# A nanobody against a DUF4387 protein, edit by edit

A phenylalanine stands on one of the target's helices, with the nanobody's CDR2 loop gathered around its ring. Our target is a DUF4387 domain-containing protein from Aminobacterium, possibly just one domain of it. All the structures and outcomes we will discuss are predicted by computer, and real binding may differ.

The target: MKTKNICDLARTVRSKNAGSFMITLEIIFSDRSIYEKVKQSGVVTQEAIARAYDVPTEKVLDFMFFDPGMGIKANIRRSIASGGPSETDVYGCQQYAPLFSLEVPWDE

The starting nanobody: QVQLQESGGGLVQAGGSLRLSCAVSGILSSIAAMYWYRQAPGKQRELVAIIARSGRIVYADSAKGRFTISRDNTKNTVYLQMDNLKPEDTAVYYCNAFKQLEDYWGQGTQVTVSS

Co-folded model of the target and the binder:
Amino acid sequence: MKTKNICDLARTVRSKNAGSFMITLEIIFSDRSIYEKVKQSGVVTQEAIARAYDVPTEKVLDFMFFDPGMGIKANIRRSIASGGPSETDVYGCQQYAPLFSLEVPWDE
Amino acid sequence: QVQLQESGGGLVQAGGSLRLSCAVSGILSSIAAMYWYRQAPGKQRELVAIIARSGRIVYADSAKGRFTISRDNTKNTVYLQMDNLKPEDTAVYYCNAFKQLEDYWGQGTQVTVSS
Repeated sequence: MKTKNICDLARTVRSKNAGSFMITLEIIFSDRSIYEKVKQSGVVTQEAIARAYDVPTEKVLDFMFFDPGMGIKANIRRSIASGGPSETDVYGCQQYAPLFSLEVPWDE
Repeated sequence: QVQLQESGGGLVQAGGSLRLSCAVSGILSSIAAMYWYRQAPGKQRELVAIIARSGRIVYADSAKGRFTISRDNTKNTVYLQMDNLKPEDTAVYYCNAFKQLEDYWGQGTQVTVSS
């Protein structure tokens, strides 16, 4: 079965800090048929996101499909506050890369 | 805990090339994402390149076409090949590992590009 990576299907894959202990994740599509196919595939789940980030599933909060905006959203709780001396990304915008483990079955 | 050590920096003339290495103390294939950042004096640290555990790669606009991130999981090493270097590439280059929502940083390696 052929697959396509989530980043090739979505218009936007991004992350940002939400307060000191949370990362917000968004996957936003521009094409309704692509969004629905990804949603119906069952590949993007709370558990899949947790595996991508190597965290327990309960750390992935507020997971949802936002149909009007063709988007997938989740929050992840951090054990350590964001913005320490090593944090160089003001919004946590570079922490979306683990989502690139998501491969969606895609024929044709 | 992950420890990172950058190497390969130095002084080079514009148009030249350098290859940076980042040695990782753990199992590289288990780390969700590896990054190169750089920081010029008086500026904020900025993204250069990302390689996700899946092998997917992202470049900042400033690096696209000139820099190549790669990795060797058997040597637990991440590389940044920098070609056609320009004076504005002068910075300390940092390797960063993102594992279990934590960032681990190396001490950086200086790259200086003379005109």

Numbering runs sequentially along each chain, with no antibody scheme. That phenylalanine is target F100. Nearby, the binder's CDR1 meets target Q94 and P98, while CDR3 reaches a largely hydrophobic patch of target I23, Y53 and I76. Each round edits the running best and is compared with it.

## Round 1: E102I

We begin with E102I in CDR3, where the glutamate only grazes target I80. The design ranks about the same, so we keep the starting sequence. Isoleucine finds no lasting contact, which suggests that this position contributes little.

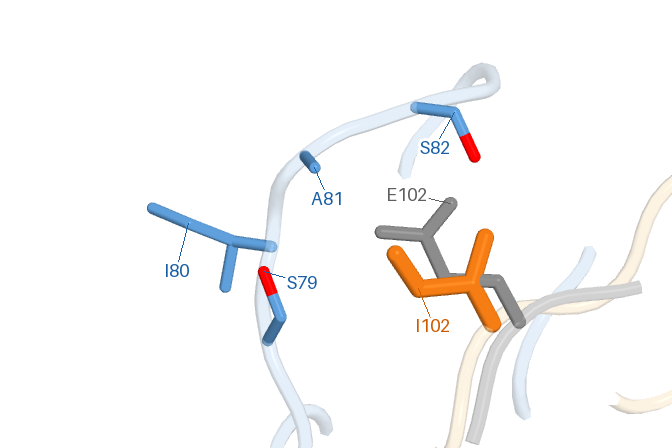
E102I beside target S79, I80 and A81, with the old side chain gray, the new one orange and target residues blue. These views use one predicted model apiece and draw its polar contacts as dashes; the text follows the consensus of the predictions, so the two can differ.

## Round 2: Y35H

Y35H changes a CDR1 tyrosine that rests against target Q94 and hydrogen-bonds to its backbone. The modelled interaction gets weaker. Histidine only brushes target Q94 and A97, and contacts with target F100 and D54 are lost elsewhere. The shorter side chain probably cannot reach where the tyrosine hydroxyl did.

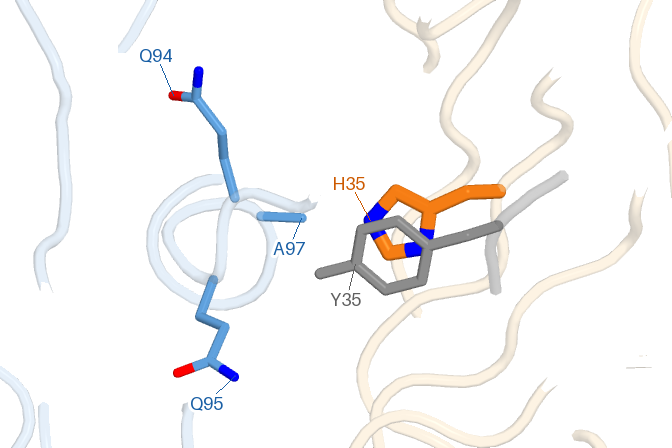
Y35H with target Q94, Q95 and A97.

## Round 3: F98H

Next is F98H in CDR3, whose phenylalanine lies against target Y53, Q95 and P98. This ranks far worse, and the binder cannot be placed with confidence. A polar ring is likely a poor partner for the nonpolar faces of tyrosine and proline.

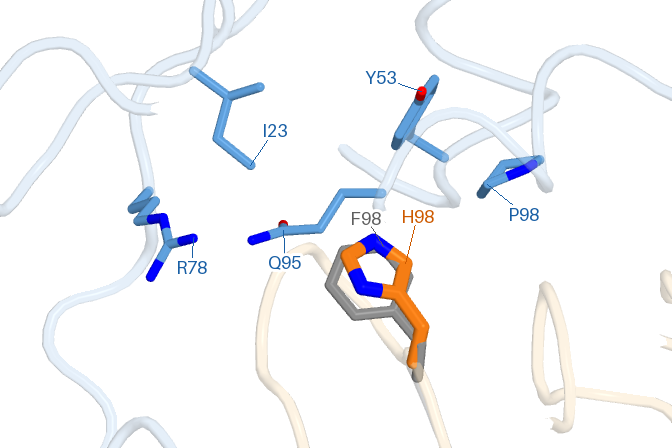
F98H with target Y53, Q95 and P98.

## Round 4: Y35W+S54R+V58P

Now consider Y35W+S54R+V58P. Binder Y35 holds target Q94; in CDR2, S54 hydrogen-bonds to the backbone of target F100, and V58 touches its side chain. The modelled interaction gets much weaker, with no reliable pose. Added bulk or a distorted backbone could be responsible, but we cannot separate the edits.

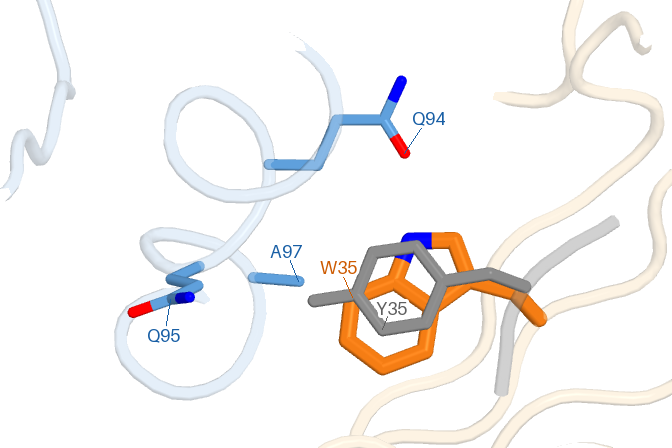
Y35W with target Q94, Q95 and A97.

## Round 5: Y35R+S54T+L101N

Y35R+S54T+L101N revisits the binder's hydrogen bonds to target Q94 and F100, and changes the CDR3 leucine nestled among target I23, Y53, V55, I76 and R78. The variant ranks far worse, and its placement is uncertain. Polar asparagine seems ill suited to that patch, though either companion edit may contribute.

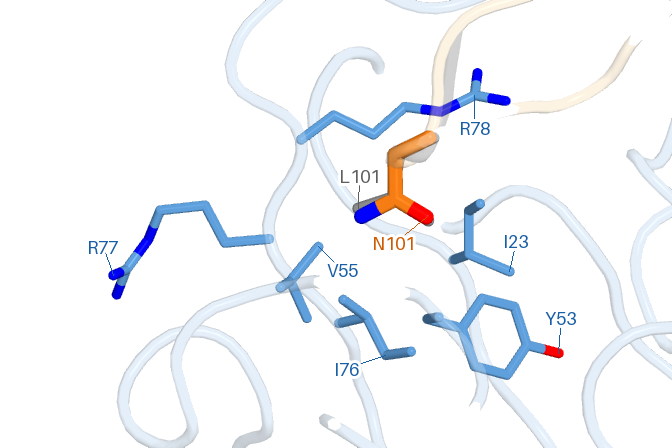
L101N, laid onto the earlier design's pose, with target I23, Y53, V55 and I76.

## Round 6: R56P

R56P replaces a CDR2 arginine that leans on target C7 and F100 and forms a salt bridge with target D8. The modelled interaction gets stronger, and this becomes the running best. Proline keeps the F100 contact, and binder S54 now sits against target S101. A compact, nonpolar ring that may also steady the loop apparently outweighs the lost salt bridge.

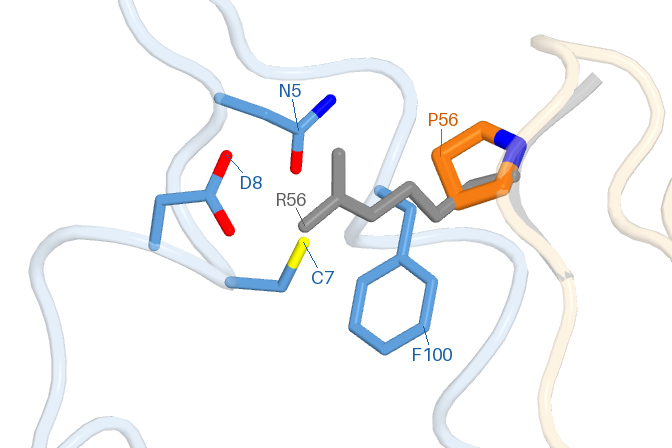
R56P with target C7, D8 and F100.

## Round 7: L101Y

L101Y alters the leucine that contacts target Y53, V55, I76 and R78, and whose backbone hydrogen-bonds to R78. The result ranks far worse. With no dependable pose to inspect, we can only suspect that tyrosine is too large.

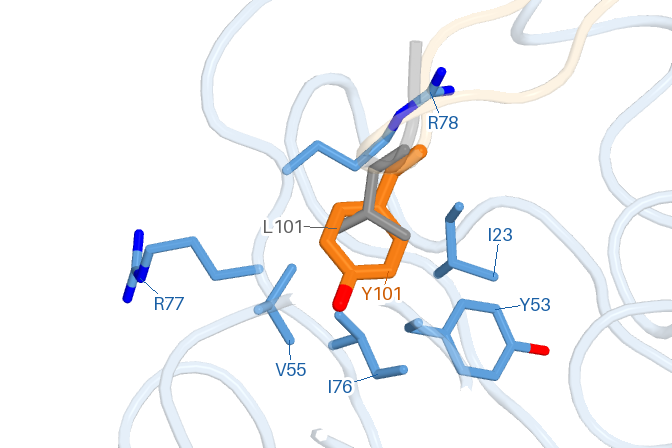
L101Y with target Y53, V55, I76 and R78.

## Round 8: Y35G+A52V+F98I

Y35G+A52V+F98I spans all three CDRs. Binder Y35 grips target Q94, binder A52 touches target A97 and F100, and binder F98 meets target Y53, Q95 and P98.

The modelled interaction gets much weaker, and the pose shifts. Glycine makes no lasting contact, valine meets target F100 and S101, and isoleucine meets target Q94, Q95 and P98. Binder R53 also loses its hydrogen bond to target A52. Removing the tyrosine is a plausible cause, but is not isolated here.

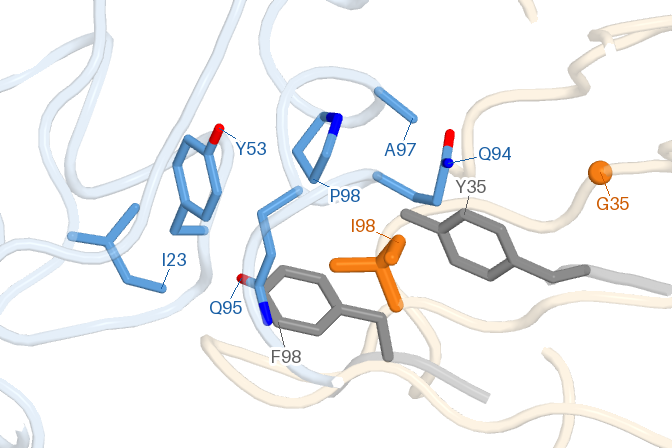
F98I and Y35G with target Y53, Q94, Q95 and P98.

## Round 9: S54A+I57T+F98L

In S54A+I57T+F98L, the serine hydrogen-bonds to the backbone of target F100 and S101, the CDR2 isoleucine has no regular partner, and the phenylalanine contacts target Y53, Q95 and P98. This ranks better, and all three edits carry forward.

Alanine rests on target S101, threonine stays clear, and leucine keeps target Q95 and P98. Binder P56 gains target C7, while binder L101 loses target V55. Smaller side chains may let the loops settle more comfortably, though no single edit can claim the credit.

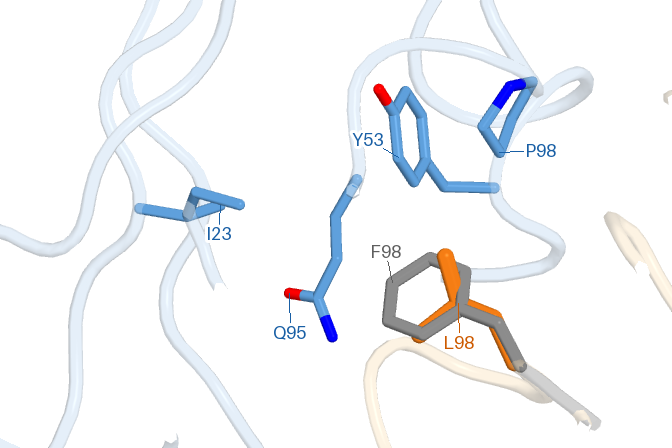
F98L with target Y53, Q95 and P98.

## Round 10: L98W

L98W changes that new leucine, which sits against target Q95 and P98. The design ranks far worse and has no trustworthy pose. Since phenylalanine and leucine both fit, tryptophan probably exceeds the available room.

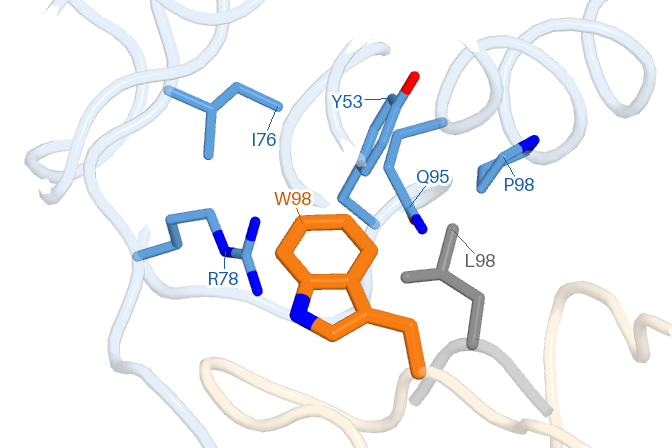
L98W with target Y53, Q95 and P98.

## Round 11: I50P

I50P edits a CDR2 isoleucine that now only skims target Q94, Y96 and A97. The modelled interaction becomes much weaker, leaving the placement unresolved. Such light contacts hardly explain this; proline may disrupt the strand supporting the loop.

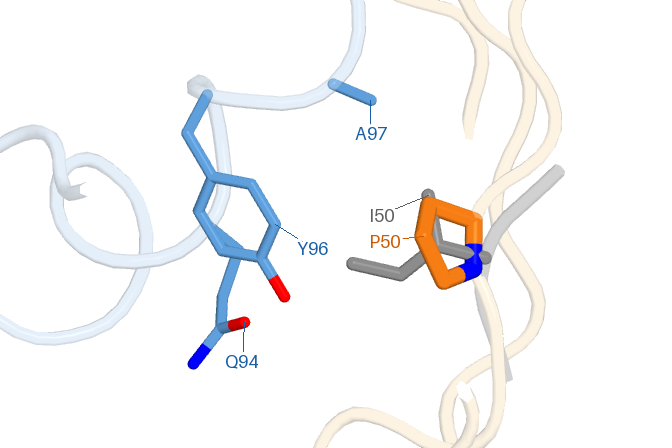
I50P with target Q94, Y96 and A97.

## Round 12: P56A

With P56A we change the proline lying against target C7 and F100. It ranks far worse, and no credible pose emerges. Alanine offers less nonpolar surface and less backbone restraint, and either loss could matter.

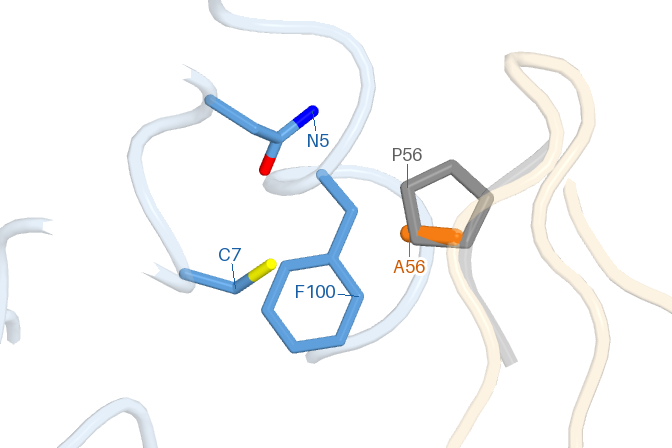
P56A with target N5, C7 and F100.

## Round 13: L101Y

L101Y returns on the updated running best, where leucine touches target I23, Y53, I76 and R78. Once again the design ranks far worse, without a settled pose. The intervening edits seem to have made no room for tyrosine.

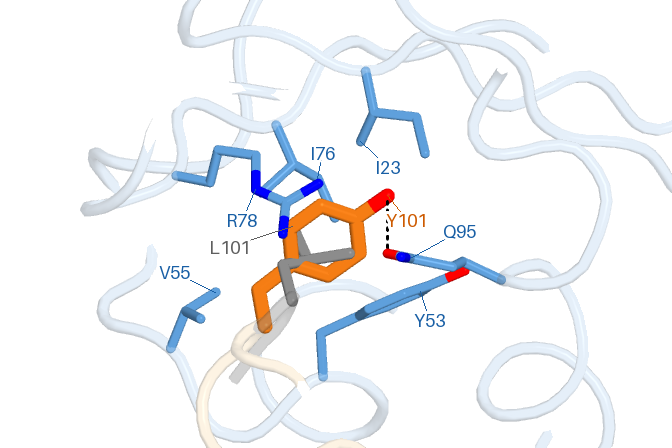
L101Y with target I23, Y53, I76 and R78.

## Round 14: D103S

D103S replaces a CDR3 aspartate that hydrogen-bonds to target Q95. The modelled interaction gets stronger, giving a new running best. Serine scarcely reaches Q95, so contacts don't explain the gain. Perhaps holding a charged group at the interface cost more than the hydrogen bond returned.

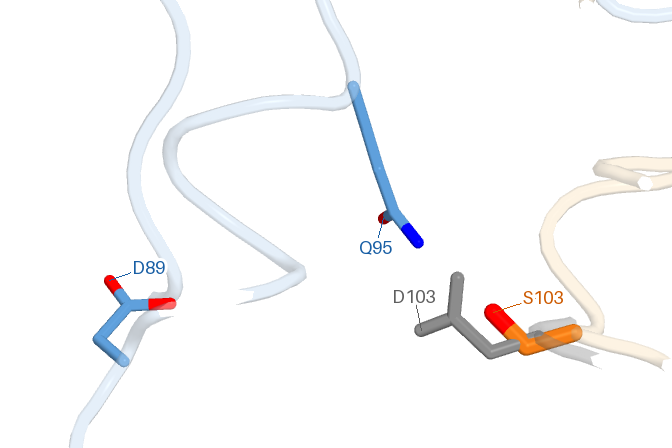
D103S with target D89 and Q95.

## Round 15: V58I

V58I adds a carbon to a CDR2 valine in glancing contact with target Y96 and F100. The variant ranks worse. Isoleucine does press against both rings, but binder A33 in CDR1 loses target P98. Closer packing here may lever the binder away elsewhere.

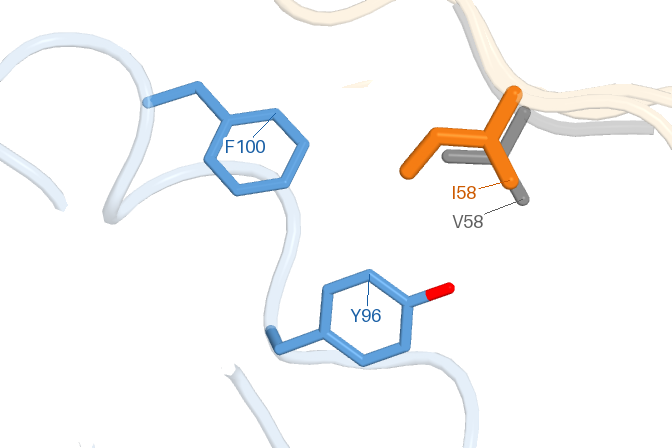
V58I with target Y96 and F100.

## Round 16: P56I

P56I again changes the proline on target C7 and F100. The modelled interaction holds about level, so proline stays. Isoleucine keeps both contacts and adds target N5, while binder A54 loses target S101. Set beside alanine, this suggests that enough nonpolar surface matters here, and that proline's ring is not essential.

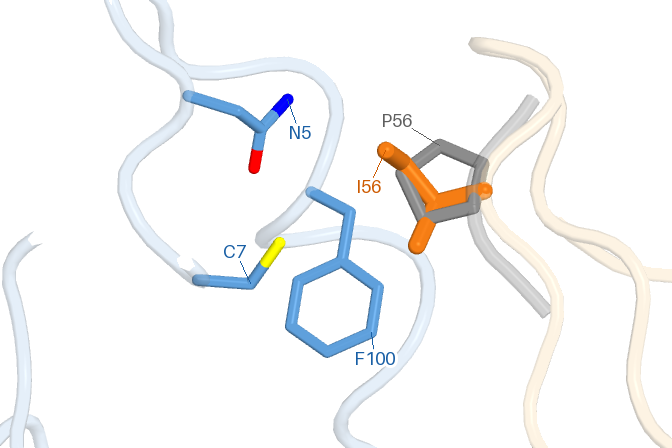
P56I with target N5, C7 and F100.

## Round 17: L101E

L101E puts a charge where leucine meets target I23, Y53, I76 and R78. It ranks far worse. Glutamate keeps R78, forms a salt bridge with target K59 and hydrogen-bonds to target S79, but abandons I23, Y53 and I76. The new polar contacts apparently cannot repay the lost hydrophobic packing.

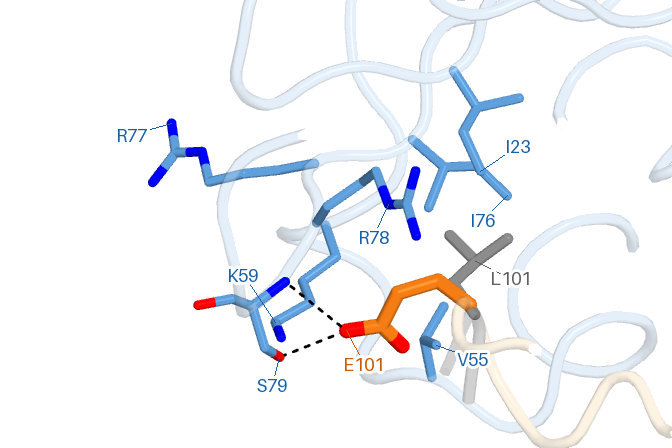
L101E with target I23, K59, I76, R78 and S79.

## Round 18: L101W

L101W brings a large aromatic side chain to the same leucine's place among target I23, Y53, I76 and R78. The modelled interaction gets much weaker. Tryptophan touches those same residues but loses the backbone hydrogen bond to R78. Binder Q100 also lets go of target D54, and binder A33 of target P98. The bulk likely pushes CDR3 out of position.

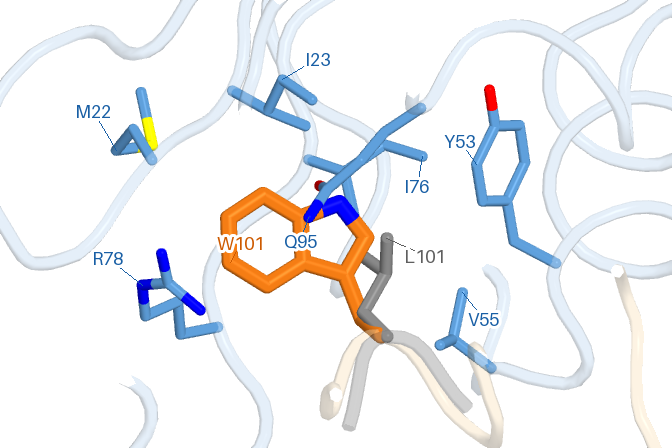
L101W with target I23, Y53, I76 and R78.

## Round 19: R53P

R53P changes a CDR2 arginine that forms a salt bridge with target D54 and hydrogen-bonds to the backbone of target R51 and A52. The design ranks far worse. Proline only grazes target A97 and P98. Losing that polar network is the likely reason, although the loop may also change shape.

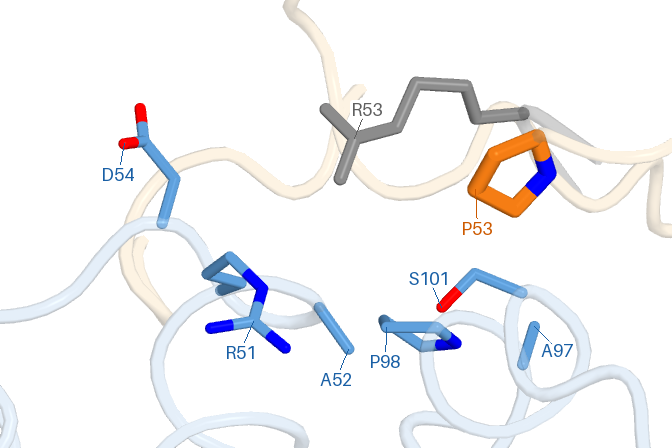
R53P with target R51, A52 and D54.

## What this target wants

The overall best comes from round 14 and carries S54A+R56P+I57T+F98L+D103S. It ranks far better than the start, and its interface is predicted with confidence.

Its sequence: QVQLQESGGGLVQAGGSLRLSCAVSGILSSIAAMYWYRQAPGKQRELVAIIARAGPTVYADSAKGRFTISRDNTKNTVYLQMDNLKPEDTAVYYCNALKQLESYWGQGTQVTVSS

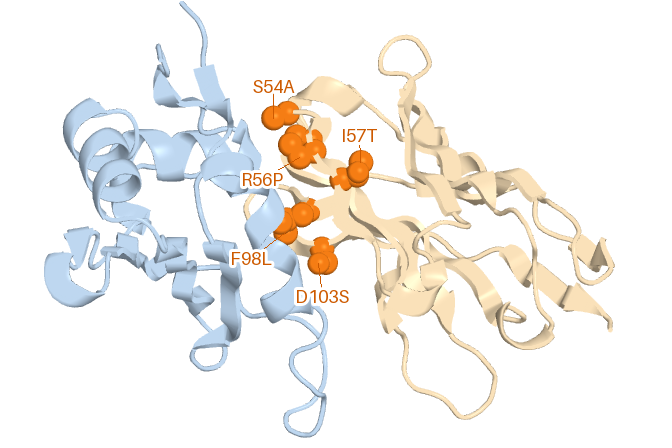
The final complex, with the target pale blue, the binder pale orange and side chains that differ from the start as orange spheres.

The predictions favor medium-sized hydrophobic side chains in CDR3. Binder position 101 suits leucine against target I23, Y53 and I76, and fares badly with glutamate, tyrosine or tryptophan. Binder position 98, against target Q95 and P98, accepts leucine or phenylalanine, but not histidine or tryptophan.

Around target F100, they favor proline or isoleucine at binder position 56 over alanine, and valine over isoleucine at 58. Small side chains sit comfortably at binder positions 52 and 54.

Among the polar contacts, they favor keeping binder Y35 on the backbone of target Q94 and binder R53 beside target D54, while serine outranks aspartate at binder position 103. Proline is best avoided at binder positions 50 and 53. Above all, the predictions favor side chains that fit without disturbing their neighbors, since a contact gained in one place can come with losses in another.